A binder for this site on the DUF721 domain-containing protein from Comamonadaceae had to suit two kinds of surface at once: helices that mixed leucine and methionine with polar and basic side chains, and strands bearing alanine, glycine and proline. Nonpolar groups had to be covered without burying charges or stranding hydrogen-bonding groups.

Target sequence: MTRRQPSVTLLQASQNNVSLAKLMALNRASKARLDAIFPLIPDMLRPNVIAGPLDDGVWCLLLSNTTTAAKLRQLVPAFEAHLRVKGLDVRSIRLKISGSSRPGR

Starting binder sequence: SLRERIRALRELFRRRGGRNREEIRFRLDELEEAIDYFLIIAKEMSPALRRRYERVIEQELDELEREILQ

Backbone model:
Amino acid sequence: MTRRQPSVTLLQASQNNVSLAKLMALNRASKARLDAIFPLIPDMLRPNVIAGPLDDGVWCLLLSNTTTAAKLRQLVPAFEAHLRVKGLDVRSIRLKISGSSRPGR
Amino acid sequence: SLRERIRALRELFRRRGGRNREEIRFRLDELEEAIDYFLIIAKEMSPALRRRYERVIEQELDELEREILQ
């Protein structure tokens, strides 16, 4: 590892593993994907969707309830196509219900 | 717990004067963001990935604590 201001790629190669910077980059990559598909999500469902883990191309969305899951499931092919156009490809999208109440209460 | 540790670290930081306060404040903010998000999503991670994230977070907590205590 060098001490100059290296790119994320240099730090990743030097660590050969996960660092806080790499965790934050993975978190940002997941959130960027949600941002990209956000316009495709009906307004009333948007508060019920949280970006989840992105691991080995499998991208998880965390959803507040089964109604949101049922509605978004129909849109998954459109999400995947849109992400592909944006260069933010995923291998698949998993929809998971978090089971928690609304955040921020 | 990770939330207890980050809260304790912020209190320690608030009480200690010192150098590099802007940089340390930024790192505390990043780490807390990482912890908060991790706790929301960890259930959906594989056990191996979850443990890896935990180790990185714990290491950063330890490093930041040492810097604050200097």
């Amino acid at each position: 590892m060098t001490r100059r201001q290296p790119s994320v790629t240099l730090l990743q190669a030097s660590q050969n593993n996960v660092s806080l910077a790499k965790l934050m980059a993975l978190n940002r990559a997941s959130k960027a994907r949600l941002d990209a598909i956000f316009p495709l999500i009906p307004d009333m469902l948007r508060p019920n969707v949280i970006a989840g883990p992105l691991d080995d191309g499998v991208w998880c969305l965390l959803l507040s309830n089964t109604t949101t899951a049922a509605k978004l499931r129909q849109l998954v092919p459109a999400f995947e196509a849109h992400l592909r156009v944006k260069g933010l490809d995923v291998r698949s999208i998993r929809l998971k219900i978090s089971g928690s109440s609304r955040p921020g209460r | 717990s990770l939330r207890e540790r980050i809260r304790a670290l912020r209190e320690l930081f608030r009480r200690r004067g010192g150098r590099n306060r802007e940089e340390i404040r930024f790192r505390l903010d990043e780490l807390e963001e990482a912890i908060d998000y991790f706790l929301i999503i960890a259930k959906e991670m594989s056990p191996a990935l979850r443990r890896r994230y935990e180790r990185v977070i714990e290491q950063e907590l330890d490093e930041l604590e040492r810097e604050i205590l200097q």

All structures and outcomes described here were computed for the binding interface, and none was measured. The binder met the target mainly through its second and third helices. Each trial was compared with the working design, the best found up to that point.

In trial 1, Val56 to Glu, in the binder's third helix, was predicted to impair binding. Valine had rested against the target's Ser19, Leu20 and Leu23, whereas glutamate kept only Ser19, and the binder shifted. A carboxylate was probably a poor neighbour for the two leucines.

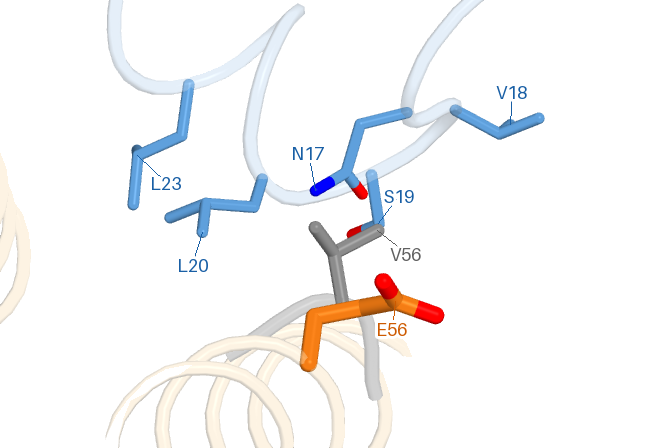
Val56 to Glu near target Ser19, Leu20 and Leu23, with the old side chain in gray, the new one in orange and target residues in blue. Throughout, dashed lines are the polar contacts of just the one model drawn; some don't hold up in repeat predictions, and the text doesn't count them.

Trial 2 changed Ile40 to His in the second helix, making the binder far less likely to bind, by the model. Isoleucine had only grazed the target's Ile50 and Leu62, and the variant could not be placed reliably. A rigid polar ring may have fitted badly there, although such faint contacts did not explain so large an effect.

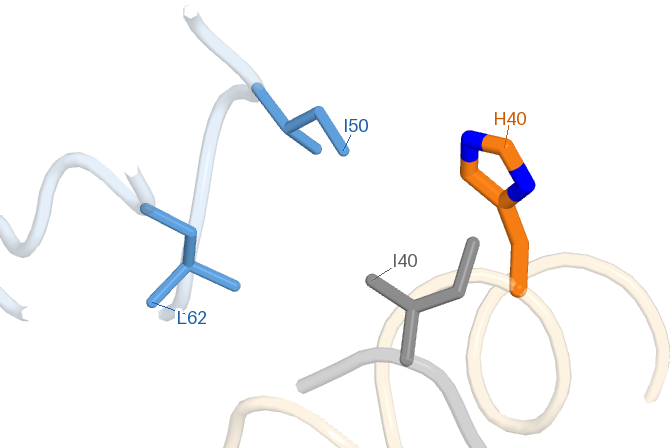
Ile40 to His beside target Ile50 and Leu62.

For Tyr37 to Gly, also in the second helix (trial 3), the predicted effect was strongly negative. Tyrosine had lain against the target's Asn27 and Lys31 and hydrogen-bonded to the backbone of Ala51 and Gly52, linking helix to strand. No dependable binding position emerged with glycine, which could supply neither interaction and tends to loosen helices.

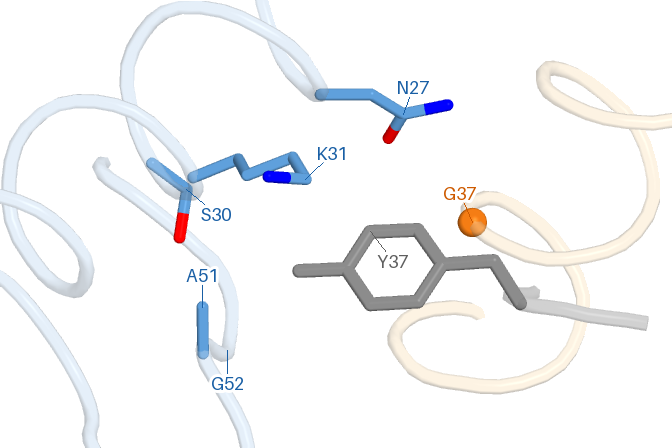
Tyr37 to Gly with target Asn27, Lys31, Ala51 and Gly52.

Trial 4, Tyr37 to Ile, was predicted to diminish binding. Of tyrosine's partners on the target, isoleucine retained only Asn27, and the binder moved. Nonpolar bulk apparently could not replace the reach of the ring and its hydrogen-bonding hydroxyl.

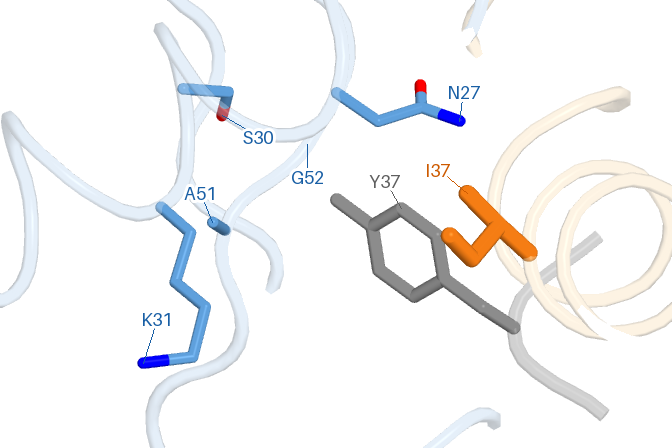
Tyr37 to Ile with target Asn27, Lys31, Ala51 and Gly52.

In trial 5, Met45 to Ile, in the loop after the second helix, was predicted to boost binding. Methionine had touched the target's Pro53, while isoleucine had no consistent partner. As the binder shifted, its Tyr37 gave up Lys31 and Ala51 for Leu23 and Leu26, and its Glu44 formed a salt bridge with Lys96. The same exchanges had accompanied an impairment in trial 1, so they did not explain the gain by themselves. Ile45 entered the working design.

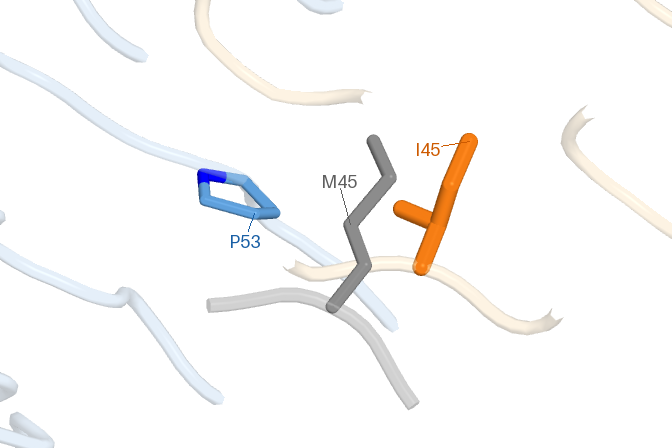
Met45 to Ile near target Pro53.

Trial 6 combined Arg52 to Ser with Tyr53 to Val in the third helix, and the variant was expected to be a much weaker binder. Both original side chains had touched the target's Val18. Serine made no lasting contact, and valine kept only tyrosine's contact with Leu23. Shortening both probably uncovered nonpolar surface, but their contributions could not be separated.

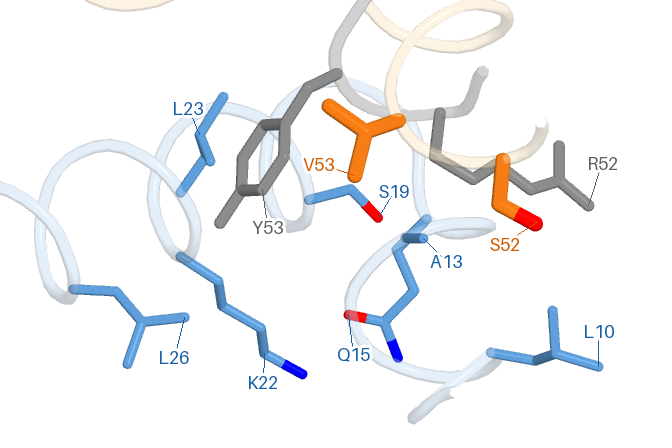
Arg52 to Ser and Tyr53 to Val with target Ser19, Lys22, Leu23 and Leu26.

Tyr37 to His with Glu44 to Gln, both in the second helix (trial 7), was predicted to impair binding severely. The model could not settle on a complex. Histidine was shorter and more polar than the tyrosine that had covered the target's Leu23 and Leu26, and neutral glutamine could not form a salt bridge with Lys96. Either mutation could have contributed.

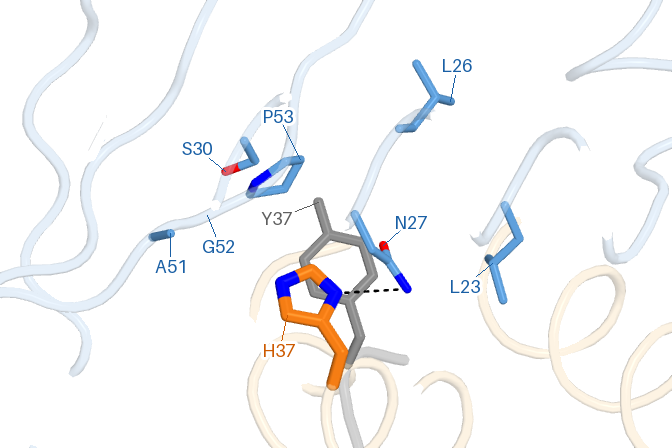
Tyr37 to His among target Leu23, Leu26, Asn27 and Gly52.

Trial 8 paired Ile41 to Val with Glu44 to Ile in the same helix, with a large negative predicted effect. Both new residues touched only the target's Pro53. Position 41 lost Gly52, position 44 lost Leu62 and the Lys96 salt bridge, and the binder's Tyr37 no longer hydrogen-bonded to Gly52. The fit against the strands seemed to have loosened, though no single loss could be held responsible.

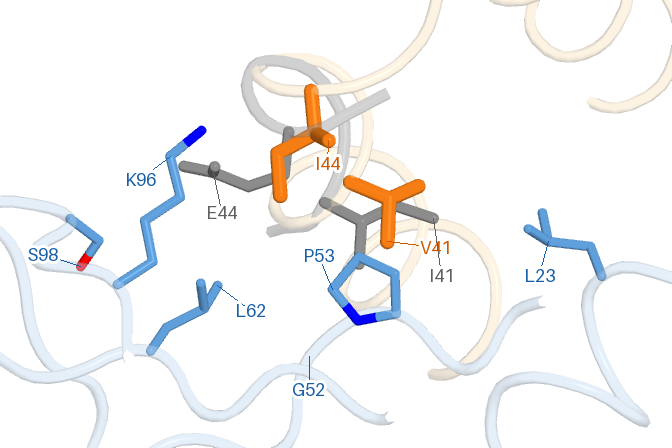
Ile41 to Val and Glu44 to Ile with target Gly52, Pro53, Leu62 and Lys96.

In trial 9, Ala48 to Leu with Leu49 to Phe, early in the third helix, left predicted binding essentially unchanged. Position 48 had no regular partner before or after, while phenylalanine firmed up a marginal contact with the target's Val18. Extra nonpolar bulk apparently offered little at this edge, and the pair was not kept.

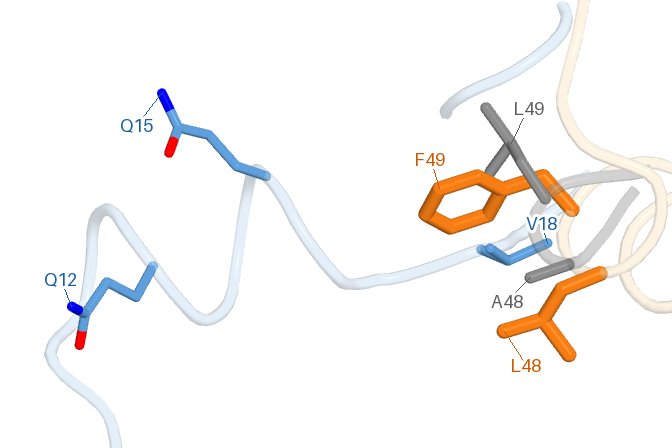
Ala48 to Leu and Leu49 to Phe near target Gln12, Gln15 and Val18.

Trial 10 introduced Glu30 to Phe and Ala34 to Ile into the second helix and was predicted to diminish binding sharply. Glutamate had brushed the target's Met24 and Arg28, and alanine had sat against Leu23 and Met24. The variant had no reliable placement. Isoleucine may have crowded a space suited to a methyl group, or phenylalanine may have been unsuitable beside the arginine.

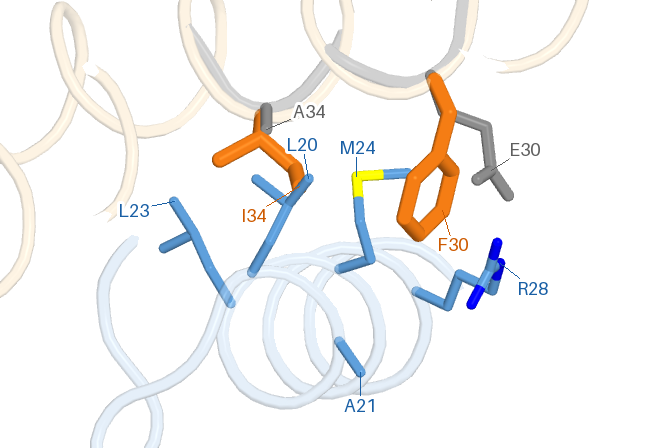
Glu30 to Phe and Ala34 to Ile, laid onto the earlier design's pose, with target Leu23, Met24 and Arg28.

With Ile41 to Trp (trial 11), the design was much less likely to bind, by the model. Tryptophan kept the contacts with the target's Gly52 and Pro53 and also reached Leu23, but the binder's Tyr37 lost that leucine. The large indole apparently competed with the tyrosine for space.

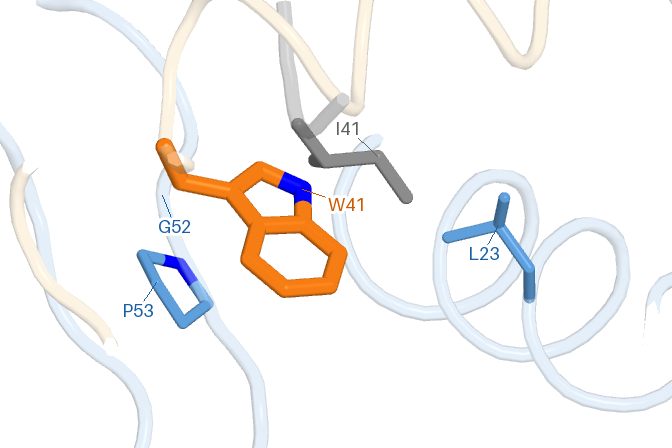
Ile41 to Trp with target Leu23, Gly52 and Pro53.

Trial 12, Glu44 to Ala with Val56 to Gly, was predicted to improve binding. Alanine kept only the target's Pro53, giving up Leu62 and the Lys96 salt bridge. Glycine traded valine's packing on Val18, Ser19 and Leu20 for a backbone hydrogen bond to Asn17. In the shifted complex, the binder's Glu33 paired with Lys31 and its Tyr37 reached Ser30, while its Arg52 and Tyr53 left Val18. Smaller residues may have allowed a better seating, but neither was tested alone. Both were carried forward.

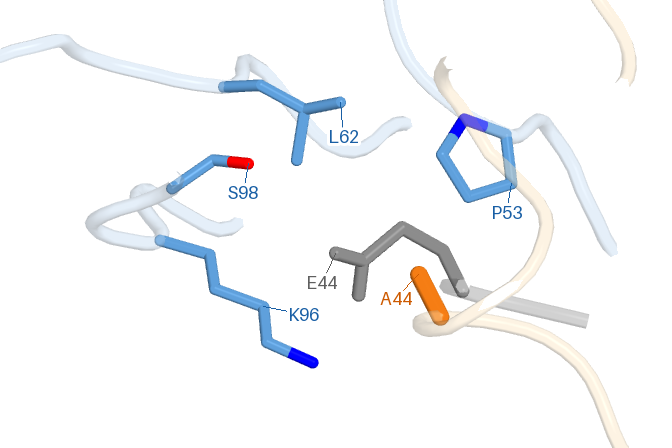
Glu44 to Ala with target Pro53, Leu62 and Lys96.

In trial 13, Tyr37 to Thr gave what was expected to be a weaker binder. Threonine touched and hydrogen-bonded to the target's Asn27, and the binder's Glu33 gained a hydrogen bond there too. Tyrosine's contacts with Leu23, Leu26, Ser30 and Gly52 vanished, however, suggesting that local polar bonds could not make up for a side chain spanning helix and strand.

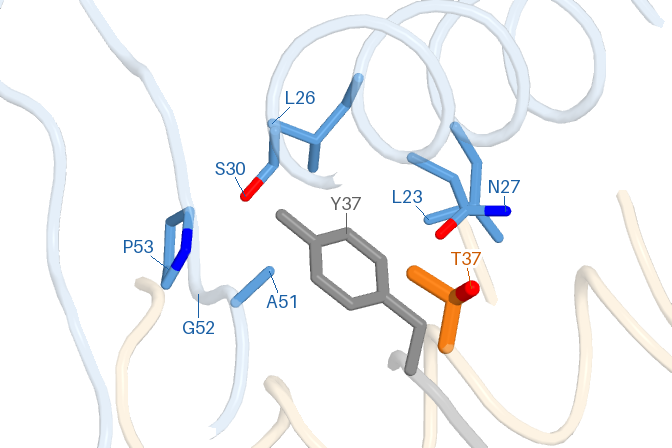
Tyr37 to Thr among target Leu23, Leu26, Asn27, Ser30 and Gly52.

Trial 14 combined Tyr37 to Thr with Glu60 to Met in the third helix, and the predicted effect was strongly negative. Glutamate had lain against the target's Leu20, and no trustworthy complex was obtained for the variant. Because threonine alone had cost less, methionine probably added to the damage in this background, for reasons the contacts did not reveal.

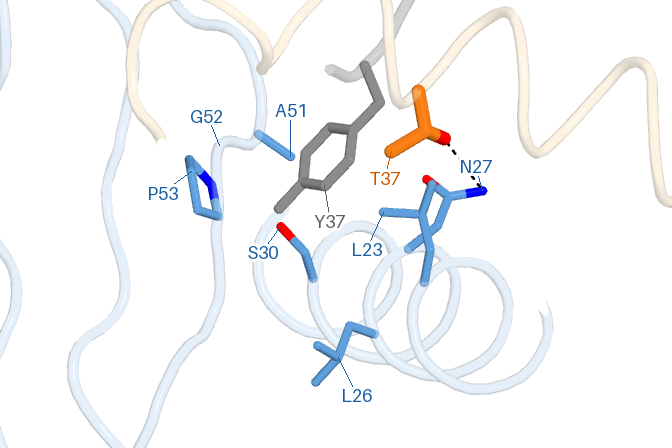
Tyr37 to Thr with target Leu23, Leu26, Asn27 and Gly52.

For Gln59 to Asn in the third helix (trial 15), the predicted effect was neutral. The shorter amide lost its contact with the target's Asn17, which suggested that this contact contributed little. Gln59 was retained.

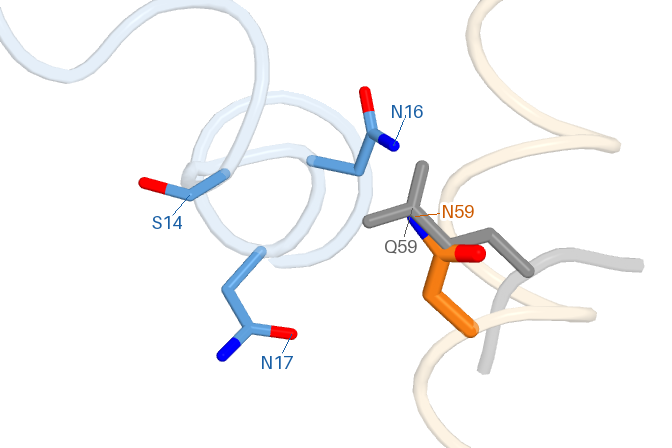
Gln59 to Asn near target Ser14, Asn16 and Asn17.

Trial 16, Ile40 to Thr, was predicted to boost binding. Isoleucine had by then been resting on the target's Ile50, whereas threonine only skimmed Ile50, Ala51 and Leu62. The binder's Ala44 gained Lys96, and its Glu33 exchanged the Lys31 salt bridge for a hydrogen bond to Asn27. Taken with the histidine result, this suggested that compactness mattered more than nonpolar character here. Thr40 joined the working design.

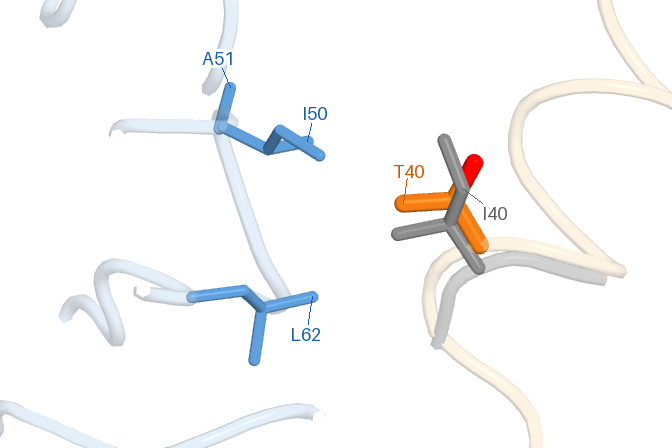
Ile40 to Thr beside target Ile50, Ala51 and Leu62.

In trial 17, Gly56 to Ala with Ile57 to Phe, both in the third helix, was predicted to impair binding greatly. Alanine touched the target's Leu20 but lacked glycine's hydrogen bond to Asn17, and phenylalanine added Leu20 to the existing Leu23 contact. The binder shifted, its Leu31 leaving Leu20, its Tyr37 leaving Ser30 and its Ala44 leaving Lys96. The combined bulk may have pushed the second helix out of place.

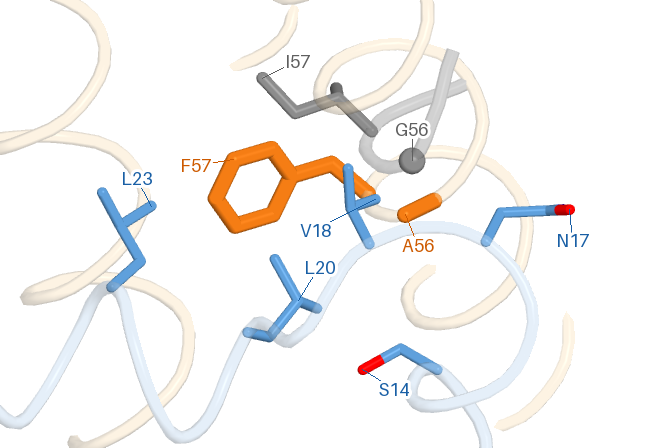
Gly56 to Ala and Ile57 to Phe with target Asn17, Leu20 and Leu23.

The best design overall came from trial 16 and carried Ile40 to Thr, Glu44 to Ala, Met45 to Ile and Val56 to Gly. Its interface was modelled with confidence, and it was expected to be a much stronger binder than the starting design.

Final binder sequence: SLRERIRALRELFRRRGGRNREEIRFRLDELEEAIDYFLTIAKAISPALRRRYERGIEQELDELEREILQ

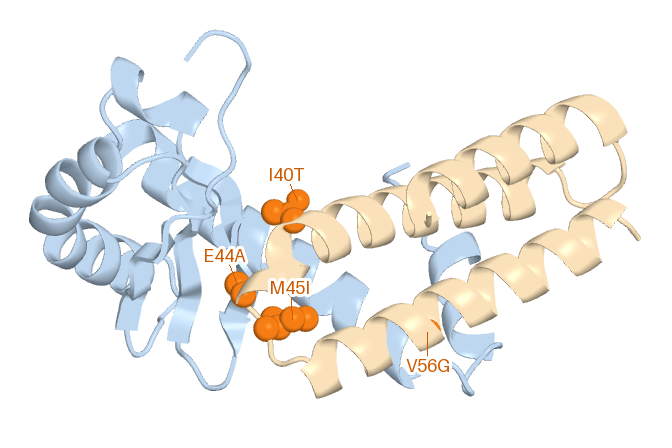
The final complex, with the target in pale blue, the binder in pale orange and side chains that differ from the start as orange spheres.

Above all, the predictions favored tyrosine at binder position 37, covering the target's Leu23, Leu26, Asn27 and Ser30 and hydrogen-bonding to the Gly52 backbone. Along the target's strands, they favored compact threonine at binder position 40, medium-sized isoleucine at 41 against Gly52 and Pro53, and isoleucine at 45, which touched Pro53 in the final model. Small residues at 44 and 56 were favored as a pair, even at the cost of a salt bridge. The binder's Leu31, Ala34, Tyr53, Ile57 and Glu60 covered the target's Leu20, Leu23 and Met24, although none was tested alone.

The predictions disfavored every replacement tried for the binder's Tyr37, as well as histidine at 40, tryptophan at 41 and glutamate at 56. They also argued against jointly shortening 52 and 53, pairing valine at 41 with isoleucine at 44, and enlarging 30 with 34 or 56 with 57. In general, they favored one well-placed aromatic residue surrounded by side chains modest enough to leave it room.